The starting design is a 78-residue helical minibinder directed against lysozyme. Its structures, and every effect on binding described here, are computed predictions rather than measurements.

Target sequence: MQPLTAAQRCSSIIEYAINPAMALLPPKMTSDKAIAILLAIGLQESRLTHRKQIGGPAKSFLQFESGGGVKGVMTHSASSASAQSLCKALAVPFDRAAIFQAMEFNDVLAFGLGRLLLYTDPKALPEIGDTQAAWDLYQRVWRPGKPHRQTWDELYAVACKVVAS

Starting design: MDKETILKLIEEYSDDLEKLQEIMLDNLQEEVKKILGEEKLRKLAEKYRGKGSSAGFWEDDFKEFIEELKKELEKKEK

Modelled complex:
């Protein structure tokens, strides 16, 4: 059997993780713009193939850290109530350690938390195809340790194409 | 698994760094943690990847990381 392509992994993640996660969040948080950026970040952070980190604590396809993104989503005024509802719907205790442990293999939880983390940013989501705005949002919210723009342009383009199809 | 086996696996994939990263992500790093400890592996990874969240490394950084990891595993502890 041939390995799945990046586009095929994106399509699978939309069906089995992102759409279910969006259904558990306020309807205003669902958009093709949100899906595109979540896929691009997942591709950049983990290729949508790995839920662990070499030599580090990050978990899930979106590479959250307990004291970083998890704490941020749980405590930010814009996201905290929705994070509580998401965890309740998924039968995950609203406890930082429990959430962090669960999100490694609960992709619905991981992508719901990812959407909520994006929601904490005050700027509008980038228009689909606006690669620079998407890069800027990724840098502001995920703050990658070594930004690697060379791969972003290709991966964001894959995500945008999958969303348009 | 022991040091020698880990070092042999690293050498076996030394010409395919992308595959070596996959092996590290799948399970090899858990064996490395048993020998070096989680904290030492974390500090080594942070040195070359930075403190960011990426699952793996960019290729040049991973090459440097692997070379130093091999040196740490080869250290005499007797």
């Amino acid at each position: 059997m041939q390995p799945l392509t990046a586009a095929q992994r994106c399509s699978s993640i939309i069906e089995y993780a992102i759409n279910p996660a969006m259904a558990l969040l306020p309807p205003k948080m669902t958009s093709d713009k949100a899906i595109a950026i979540l896929l691009a970040i997942g591709l950049q952070e983990s290729r949508l193939t790995h839920r662990k980190q070499i030599g580090g604590p990050a978990k899930s396809f979106l590479q959250f850290e307990s004291g970083g993104g998890v704490k941020g989503v749980m405590t930010h005024s814009a996201s905290s109530a929705s994070a509580q509802s998401l965890c309740k719907a998924l039968a995950v205790p609203f406890d930082r350690a429990a959430i962090f442990q669960a999100m490694e293999f609960n992709d619905v939880l991981a992508f719901g938390l990812g959407r909520l983390l994006l929601y904490t940013d005050p700027k509008a989501l980038p228009e689909i195809g606006d690669t620079q705005a998407a890069w800027d949002l990724y840098q502001r919210v995920w703050r990658p340790g070594k930004p690697h723009r060379q791969t972003w342009d290709e991966l964001y383009a894959v995500a945008c194409k999958v969303v348009a199809s | 698994m022991d040091k020698e086996t880990i070092l042999k696996l690293i050498e076996e994939y030394s010409d395919d760094l992308e595959k070596l990263q996959e092996i590290m992500l799948d399970n090899l790093q858990e064996e490395v943690k048993k020998i070096l400890g989680e904290e030492k592996l974390r500090k080594l990874a942070e040195k070359y990847r930075g403190k960011g969240s990426s699952a793996g490394f960019w290729e040049d950084d991973f090459k440097e990381f692997i070379e130093e990891l091999k040196k740490e595993l080869e250290k005499k502890e007797k």

The binder's second and third helices flank a target loop running from His50 to Gly55, and several hydrophobic binder side chains gather around the target's Ile54. The binder's own loop, from Gly52 to Trp58, reaches toward the target's Glu45 and Gln63, making many of its hydrogen bonds through the backbone. Nearby, binder Asp61 forms a salt bridge with target Lys146.

Each mutant is built on, and compared with, the best design so far, called the reference. All substitutions are in the binder.

## Mutant 1: G56I/W58H

Both positions lie in the binder's loop. Gly56 only grazes target Ile54, while Trp58 rests against target His148 and Thr151 and hydrogen-bonds to the Lys146 backbone.

In the model, G56I/W58H probably improves binding, and it becomes the reference. Ile56 reaches target His50, whereas His58 keeps only the His148 contact. Giving position 56 a side chain plausibly adds useful packing, although the two effects cannot be separated.

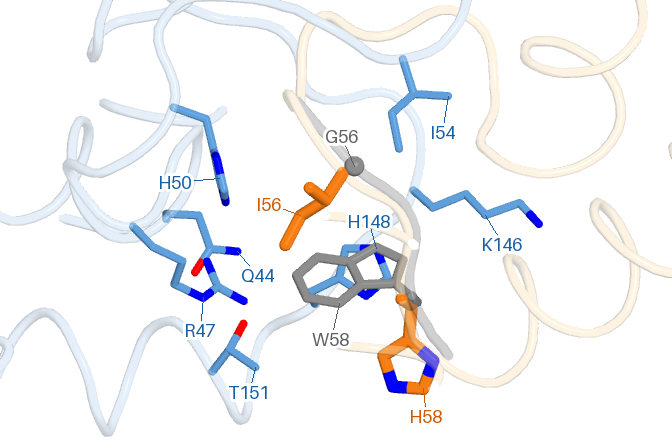
G56I and W58H near target His50, Ile54, Lys146 and His148, with old side chains in gray, new ones in orange and target residues in blue. Here and below, any dashes link polar atoms that lie close in one sampled model; only those that persist from model to model count as bonds in the text.

## Mutant 2: N27I/F57M

Asn27, in the binder's second helix, has no persistent contact with the target. Phe57, in its loop, leans on target Ile54.

N27I/F57M appears beneficial to predicted binding, and both substitutions are carried forward. Met57 touches the same isoleucine and Ile27 stays clear of the target, so the contacts do not explain the gain.

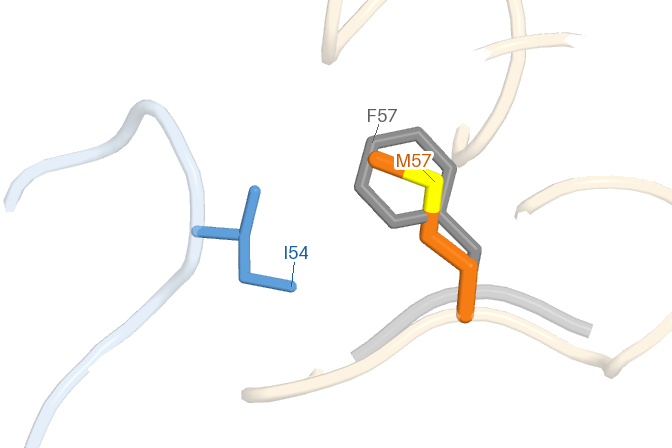
F57M beside target Ile54.

## Mutant 3: Q29N/I56V

Gln29, in the binder's second helix, hydrogen-bonds to the backbone of target Gln53 and Gly55. Binder Ile56 lies against target His50.

According to the prediction, Q29N/I56V binds far worse than the reference. Yet these contacts all survive, and Asn29 adds one with target Ile54. Each side chain is a carbon shorter, which may loosen the fit, but no clear cause emerges.

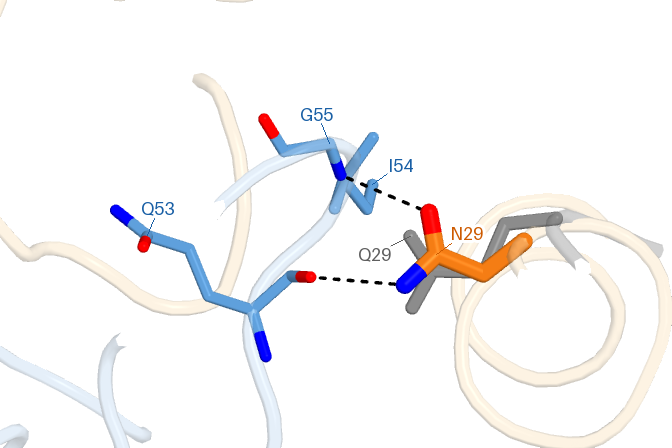
Q29N with target Gln53, Ile54 and Gly55.

## Mutant 4: S54N/I56A

The backbone of binder Ser54 hydrogen-bonds to target Glu45 and Gln53. Two residues along the loop, Ile56 covers target His50.

This pair of substitutions greatly weakens modelled binding. Asn54 preserves the backbone bonds, but Ala56 only brushes target Glu45 and His50. Lost packing is a likely contributor, since a methyl group covers little of a histidine ring.

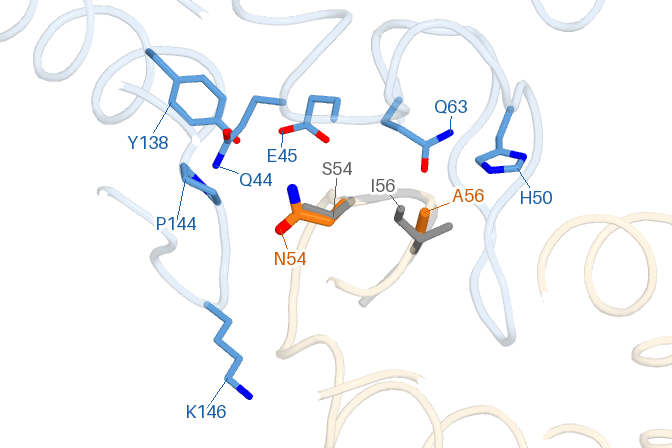
S54N and I56A near target Glu45, His50 and Gln63.

## Mutant 5: E22D/L25Q

In the binder's second helix, Glu22 touches target His50, and Leu25 nestles against target His50, Lys52, Gln53 and Ile54.

For E22D/L25Q, the computed result is a large loss in affinity. Asp22 gains a hydrogen bond to His50, but Gln25 retains only His50 and Ile54, and binder Gln29 loses its bond to target Gln53. A polar amide may be a poor replacement for leucine in so enclosed a position.

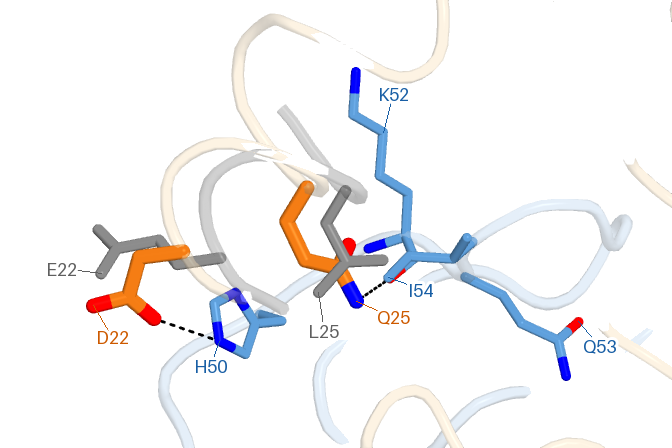
E22D and L25Q against target His50, Lys52, Gln53 and Ile54.

## Mutant 6: E22V/A55G

Binder Glu22 adjoins target His50. Ala55, in the binder's loop, fits against target Ser46 and Gln63, and its backbone hydrogen-bonds to target Glu45, Ile54 and Gln63.

The predicted binding of E22V/A55G is much weaker than that of the reference. Val22 loses touch with the target, Gly55 keeps only a bond to Glu45, and binder Gly52 and Ser53 also lose contacts. Removing alanine's methyl group may leave the loop more flexible and less well seated.

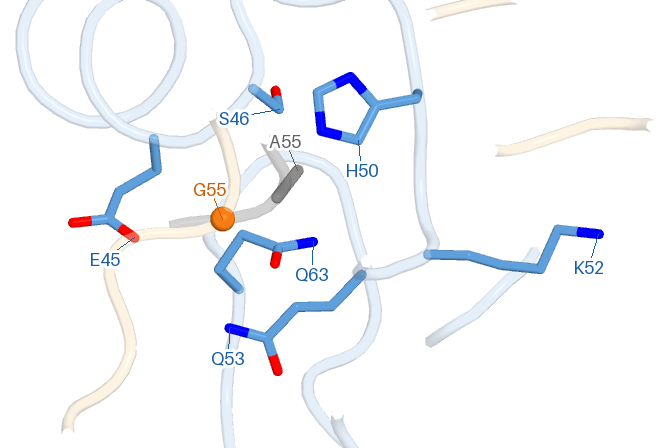
A55G among target Glu45, Ser46 and Gln63.

## Mutant 7: L25Y/F62E

Binder Leu25 lies along target His50 and Lys52 through Ile54. Phe62, in the binder's fourth helix, also meets Ile54.

L25Y/F62E probably impairs binding severely, the model suggests. Tyr25 keeps leucine's partners and adds a backbone hydrogen bond to target Lys52, but Glu62 makes no lasting contact, and binder Gln21 and Ala55 lose interactions with Ile54. The likely cost is a disrupted nonpolar cluster, through the new charge, the bulkier ring or both.

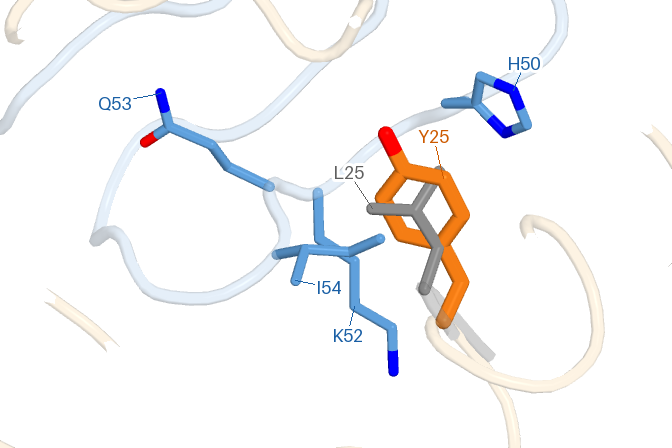
L25Y alongside target His50, Lys52, Gln53 and Ile54.

## Mutant 8: R49E/H58S

Arg49, in the binder's third helix, lies against target Gln53 and hydrogen-bonds to the Ile54 backbone. Binder His58 touches target His148.

R49E/H58S appears highly detrimental to predicted binding. The model finds no reliable placement for this mutant, so new contacts cannot be read. Arginine can donate hydrogen bonds to backbone carbonyls and glutamate cannot, which may matter, as may the loss of the histidine ring.

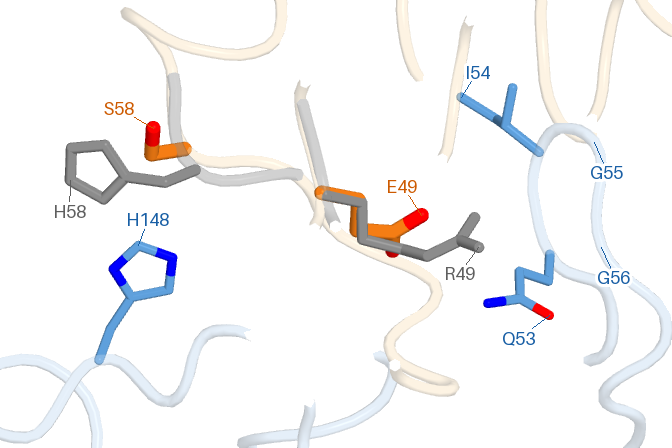
R49E and H58S with target Gln53, Ile54 and His148.

## Mutant 9: L41Y/R49D

In the binder's third helix, Leu41 touches target Gly55, and Arg49 engages target Gln53 and Ile54.

According to the prediction, L41Y/R49D binds far less well than the reference. Tyr41 still meets Gly55, but Asp49 abandons both of arginine's partners and only skims target Lys146. This points toward position 49, where aspartate lacks arginine's reach and its hydrogen-bond donors.

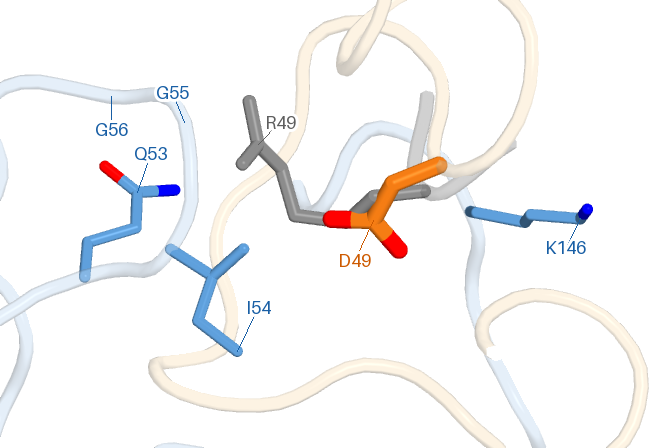
R49D with target Gln53, Ile54, Gly55 and Lys146.

## Mutant 10: R49I/A55P

Binder Arg49 and Ala55 both hydrogen-bond to the backbone of target Ile54, and Ala55 also bonds to target Glu45 and Gln63.

These two substitutions sharply weaken computed binding, and the mutant's position on the target is uncertain. Either could be responsible: isoleucine's side chain cannot hydrogen-bond, while proline removes a backbone NH and restricts the loop's shape.

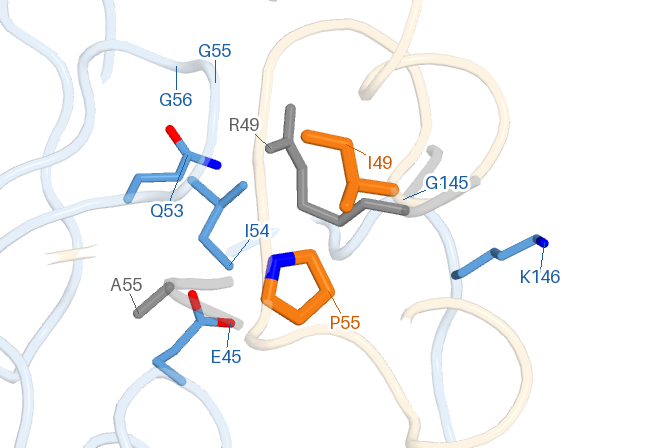
R49I and A55P, laid onto the reference's pose, near target Glu45, Gln53 and Ile54.

## Mutant 11: S54A/A55K

Binder Ser54 makes backbone bonds to target Glu45 and Gln53, and its neighbor Ala55 sits snugly against target Ser46 and Gln63.

S54A/A55K brings a steep loss in predicted affinity. Lys55 forms a salt bridge with target Glu65, and Ala54 touches target Pro144, but binder residues 52 to 54 lose their hydrogen bonds to Gln53. Accommodating lysine probably displaces the loop, at a cost the salt bridge does not repay.

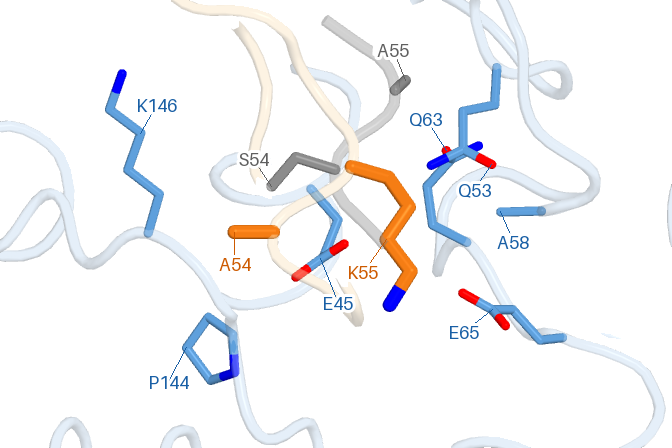
S54A and A55K near target Glu45, Gln53, Glu65 and Pro144.

## Mutant 12: R42Y/I56F

Arg42, in the binder's third helix, makes only glancing contact with target Gly55. Binder Ile56 rests on target His50.

The modelled binding of R42Y/I56F is stronger than that of the reference, which it now replaces. Tyr42 lies across target Gly55, Gly56 and Pro57 and hydrogen-bonds to that Gly56's backbone. Phe56 spans target Ser46, Arg47 and His50. Binder Glu18 gains a salt bridge to target Arg47, and binder Asp26 a hydrogen bond to target His50. Both rings cover more surface, so either or both may account for the gain.

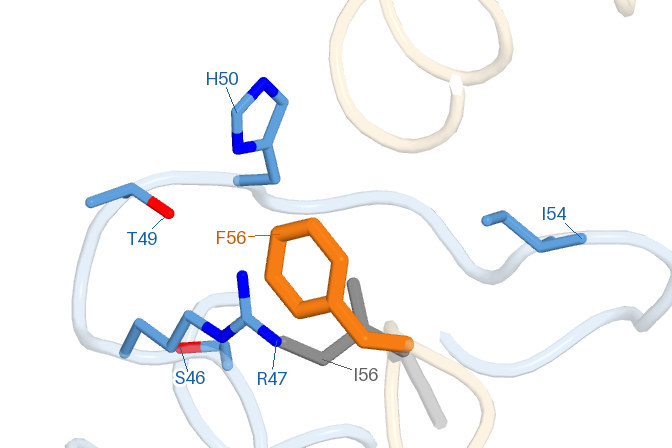
I56F against target Ser46, Arg47 and His50.

## Mutant 13: R49E/F56I

Binder Arg49 now lies along target Gln53, Gly55 and Gly56, bonding to the Gly55 backbone. Binder Phe56 covers target Ser46, Arg47 and His50.

By the model's estimate, R49E/F56I probably impairs binding greatly. Glu49 bonds to target His148 instead, Ile56 retains only His50, and the links made by binder Glu18 and Asp26 disappear. The binder seems to lose its hold on both sides of the target loop.

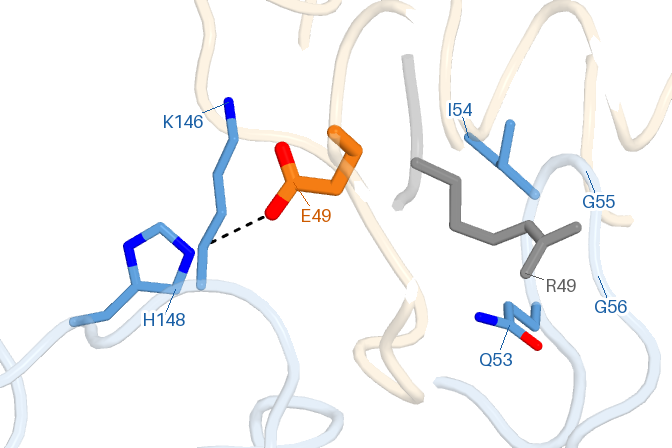
R49E with target Gln53, Gly55, Gly56 and His148.

## Mutant 14: A55E/F62H

Binder Ala55 is hydrogen-bonded to target Glu45, Ile54 and Gln63, and binder Phe62 abuts Ile54.

A55E/F62H appears very damaging to predicted binding. The binder shifts on the target, His62 leaves the interface, and Glu55 only grazes target Gln44, Glu45 and Thr151. Glutamate is probably too large here and may be repelled by Glu45, while histidine offers Ile54 a more polar surface.

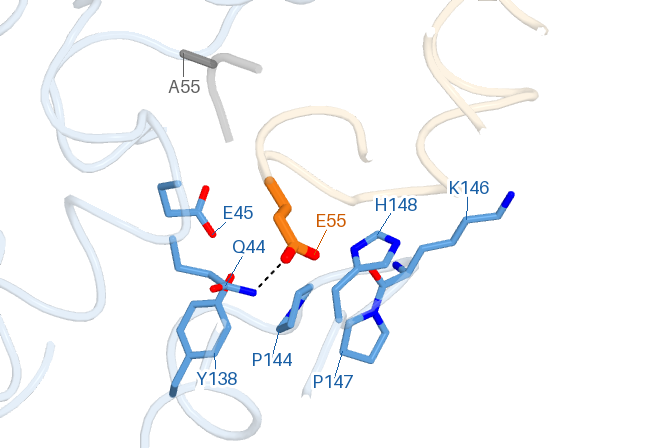
A55E near target Gln44 and Glu45, with the old binder laid onto the new pose.

## Mutant 15: M24F/F56H

Met24, in the binder's second helix, touches target Ile54. Binder Phe56 lies over target Ser46, Arg47 and His50.

According to the prediction, M24F/F56H binds worse than the reference. Phe24 keeps the Ile54 contact, but His56 meets only Arg47. The smaller, more polar ring probably fills this patch less well, though Phe24 may share the blame.

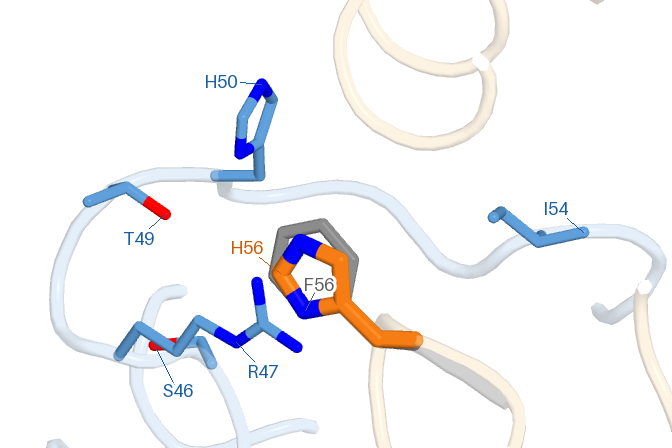
F56H near target Ser46, Arg47 and His50.

## Mutant 16: E22I/S54F

Binder Glu22 touches target His50. Binder Ser54 hydrogen-bonds to the backbone of target Glu45 and, through its own backbone, to target Gln53.

This pair leaves computed binding about as it is, and the reference stands. Ile22 still meets His50. Phe54 keeps the Gln53 bond and trades the Glu45 bond for packing against target Glu45, Pro144 and His148. Both positions seem to have some latitude, although opposing effects could be cancelling.

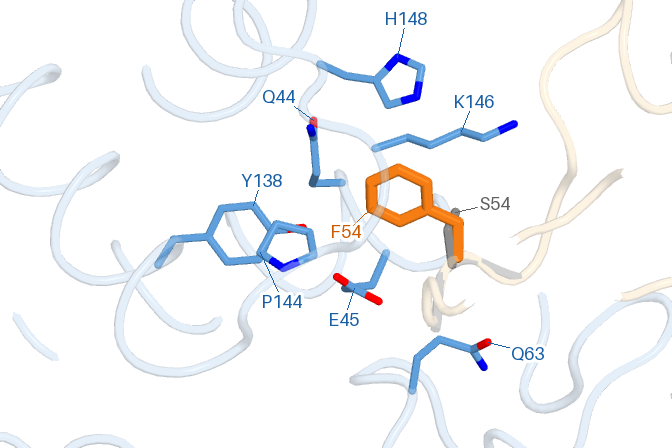
S54F among target Glu45, Pro144 and His148.

## Mutant 17: S53H/A55Q

In the binder's loop, Ser53 hydrogen-bonds to target Glu45, Gln53 and Gln63, while Ala55 tucks against target Ser46 and Gln63.

For S53H/A55Q, the model gives a large loss in affinity. His53 exchanges serine's bonds for one to the backbone of target Trp142. Gln55 keeps its Glu45 bond but loses those to target Ile54 and Gln63, and binder Phe56 parts from target His50. The larger side chains probably crowd a closely fitted turn.

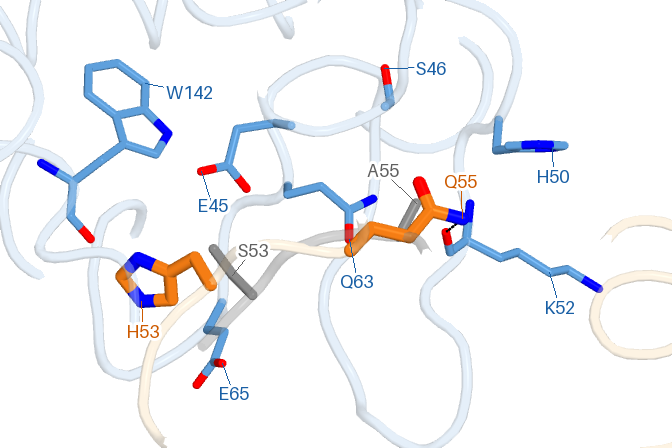
S53H and A55Q near target Glu45, His50, Gln63 and Trp142.

## The resulting design

The best design is mutant 12, which differs from the start by N27I/R42Y/G56F/W58H/F57M. It is predicted to bind far better than the starting design, and its interface is modelled with confidence.

Final design: MDKETILKLIEEYSDDLEKLQEIMLDILQEEVKKILGEEKLYKLAEKYRGKGSSAFMHEDDFKEFIEELKKELEKKEK

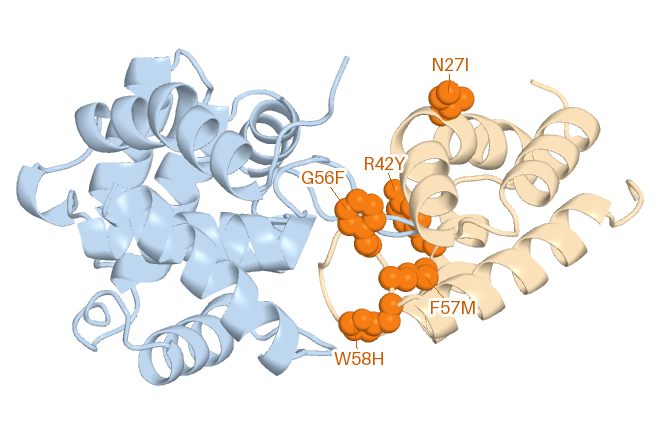
The final complex, with the target in pale blue, the binder in pale orange and side chains that differ from the start as orange spheres.

## What the target asks of a binder

Because substitutions came in pairs, the preference at any single position is an inference. The predictions favor a binder loop that hydrogen-bonds closely to target Glu45, Gln53 and Gln63, with small side chains at binder Ser53 and Ala55. Every mutant replacing Ala55 fares far worse, as does every mutant replacing binder Arg49, whose long, hydrogen-donating side chain reaches the target loop's backbone.

Around this core, the predictions favor broad rings: Phe56 of the binder over target Ser46, Arg47 and His50, and Tyr42 over target Gly55 to Pro57. They also favor keeping binder Leu25 and Phe62 as nonpolar partners for target Ile54, with Gln29 bonding to the adjacent target backbone. Binder positions 22 and 54 tolerate isoleucine and phenylalanine together, although other mutants involving them fare badly.

The changes to avoid are acidic or short side chains at binder position 49, any departure from alanine at 55, smaller residues at 56, and polar replacements at 25 or 62. A new hydrogen bond or salt bridge is unlikely to improve predicted binding if it comes at the expense of the existing fit.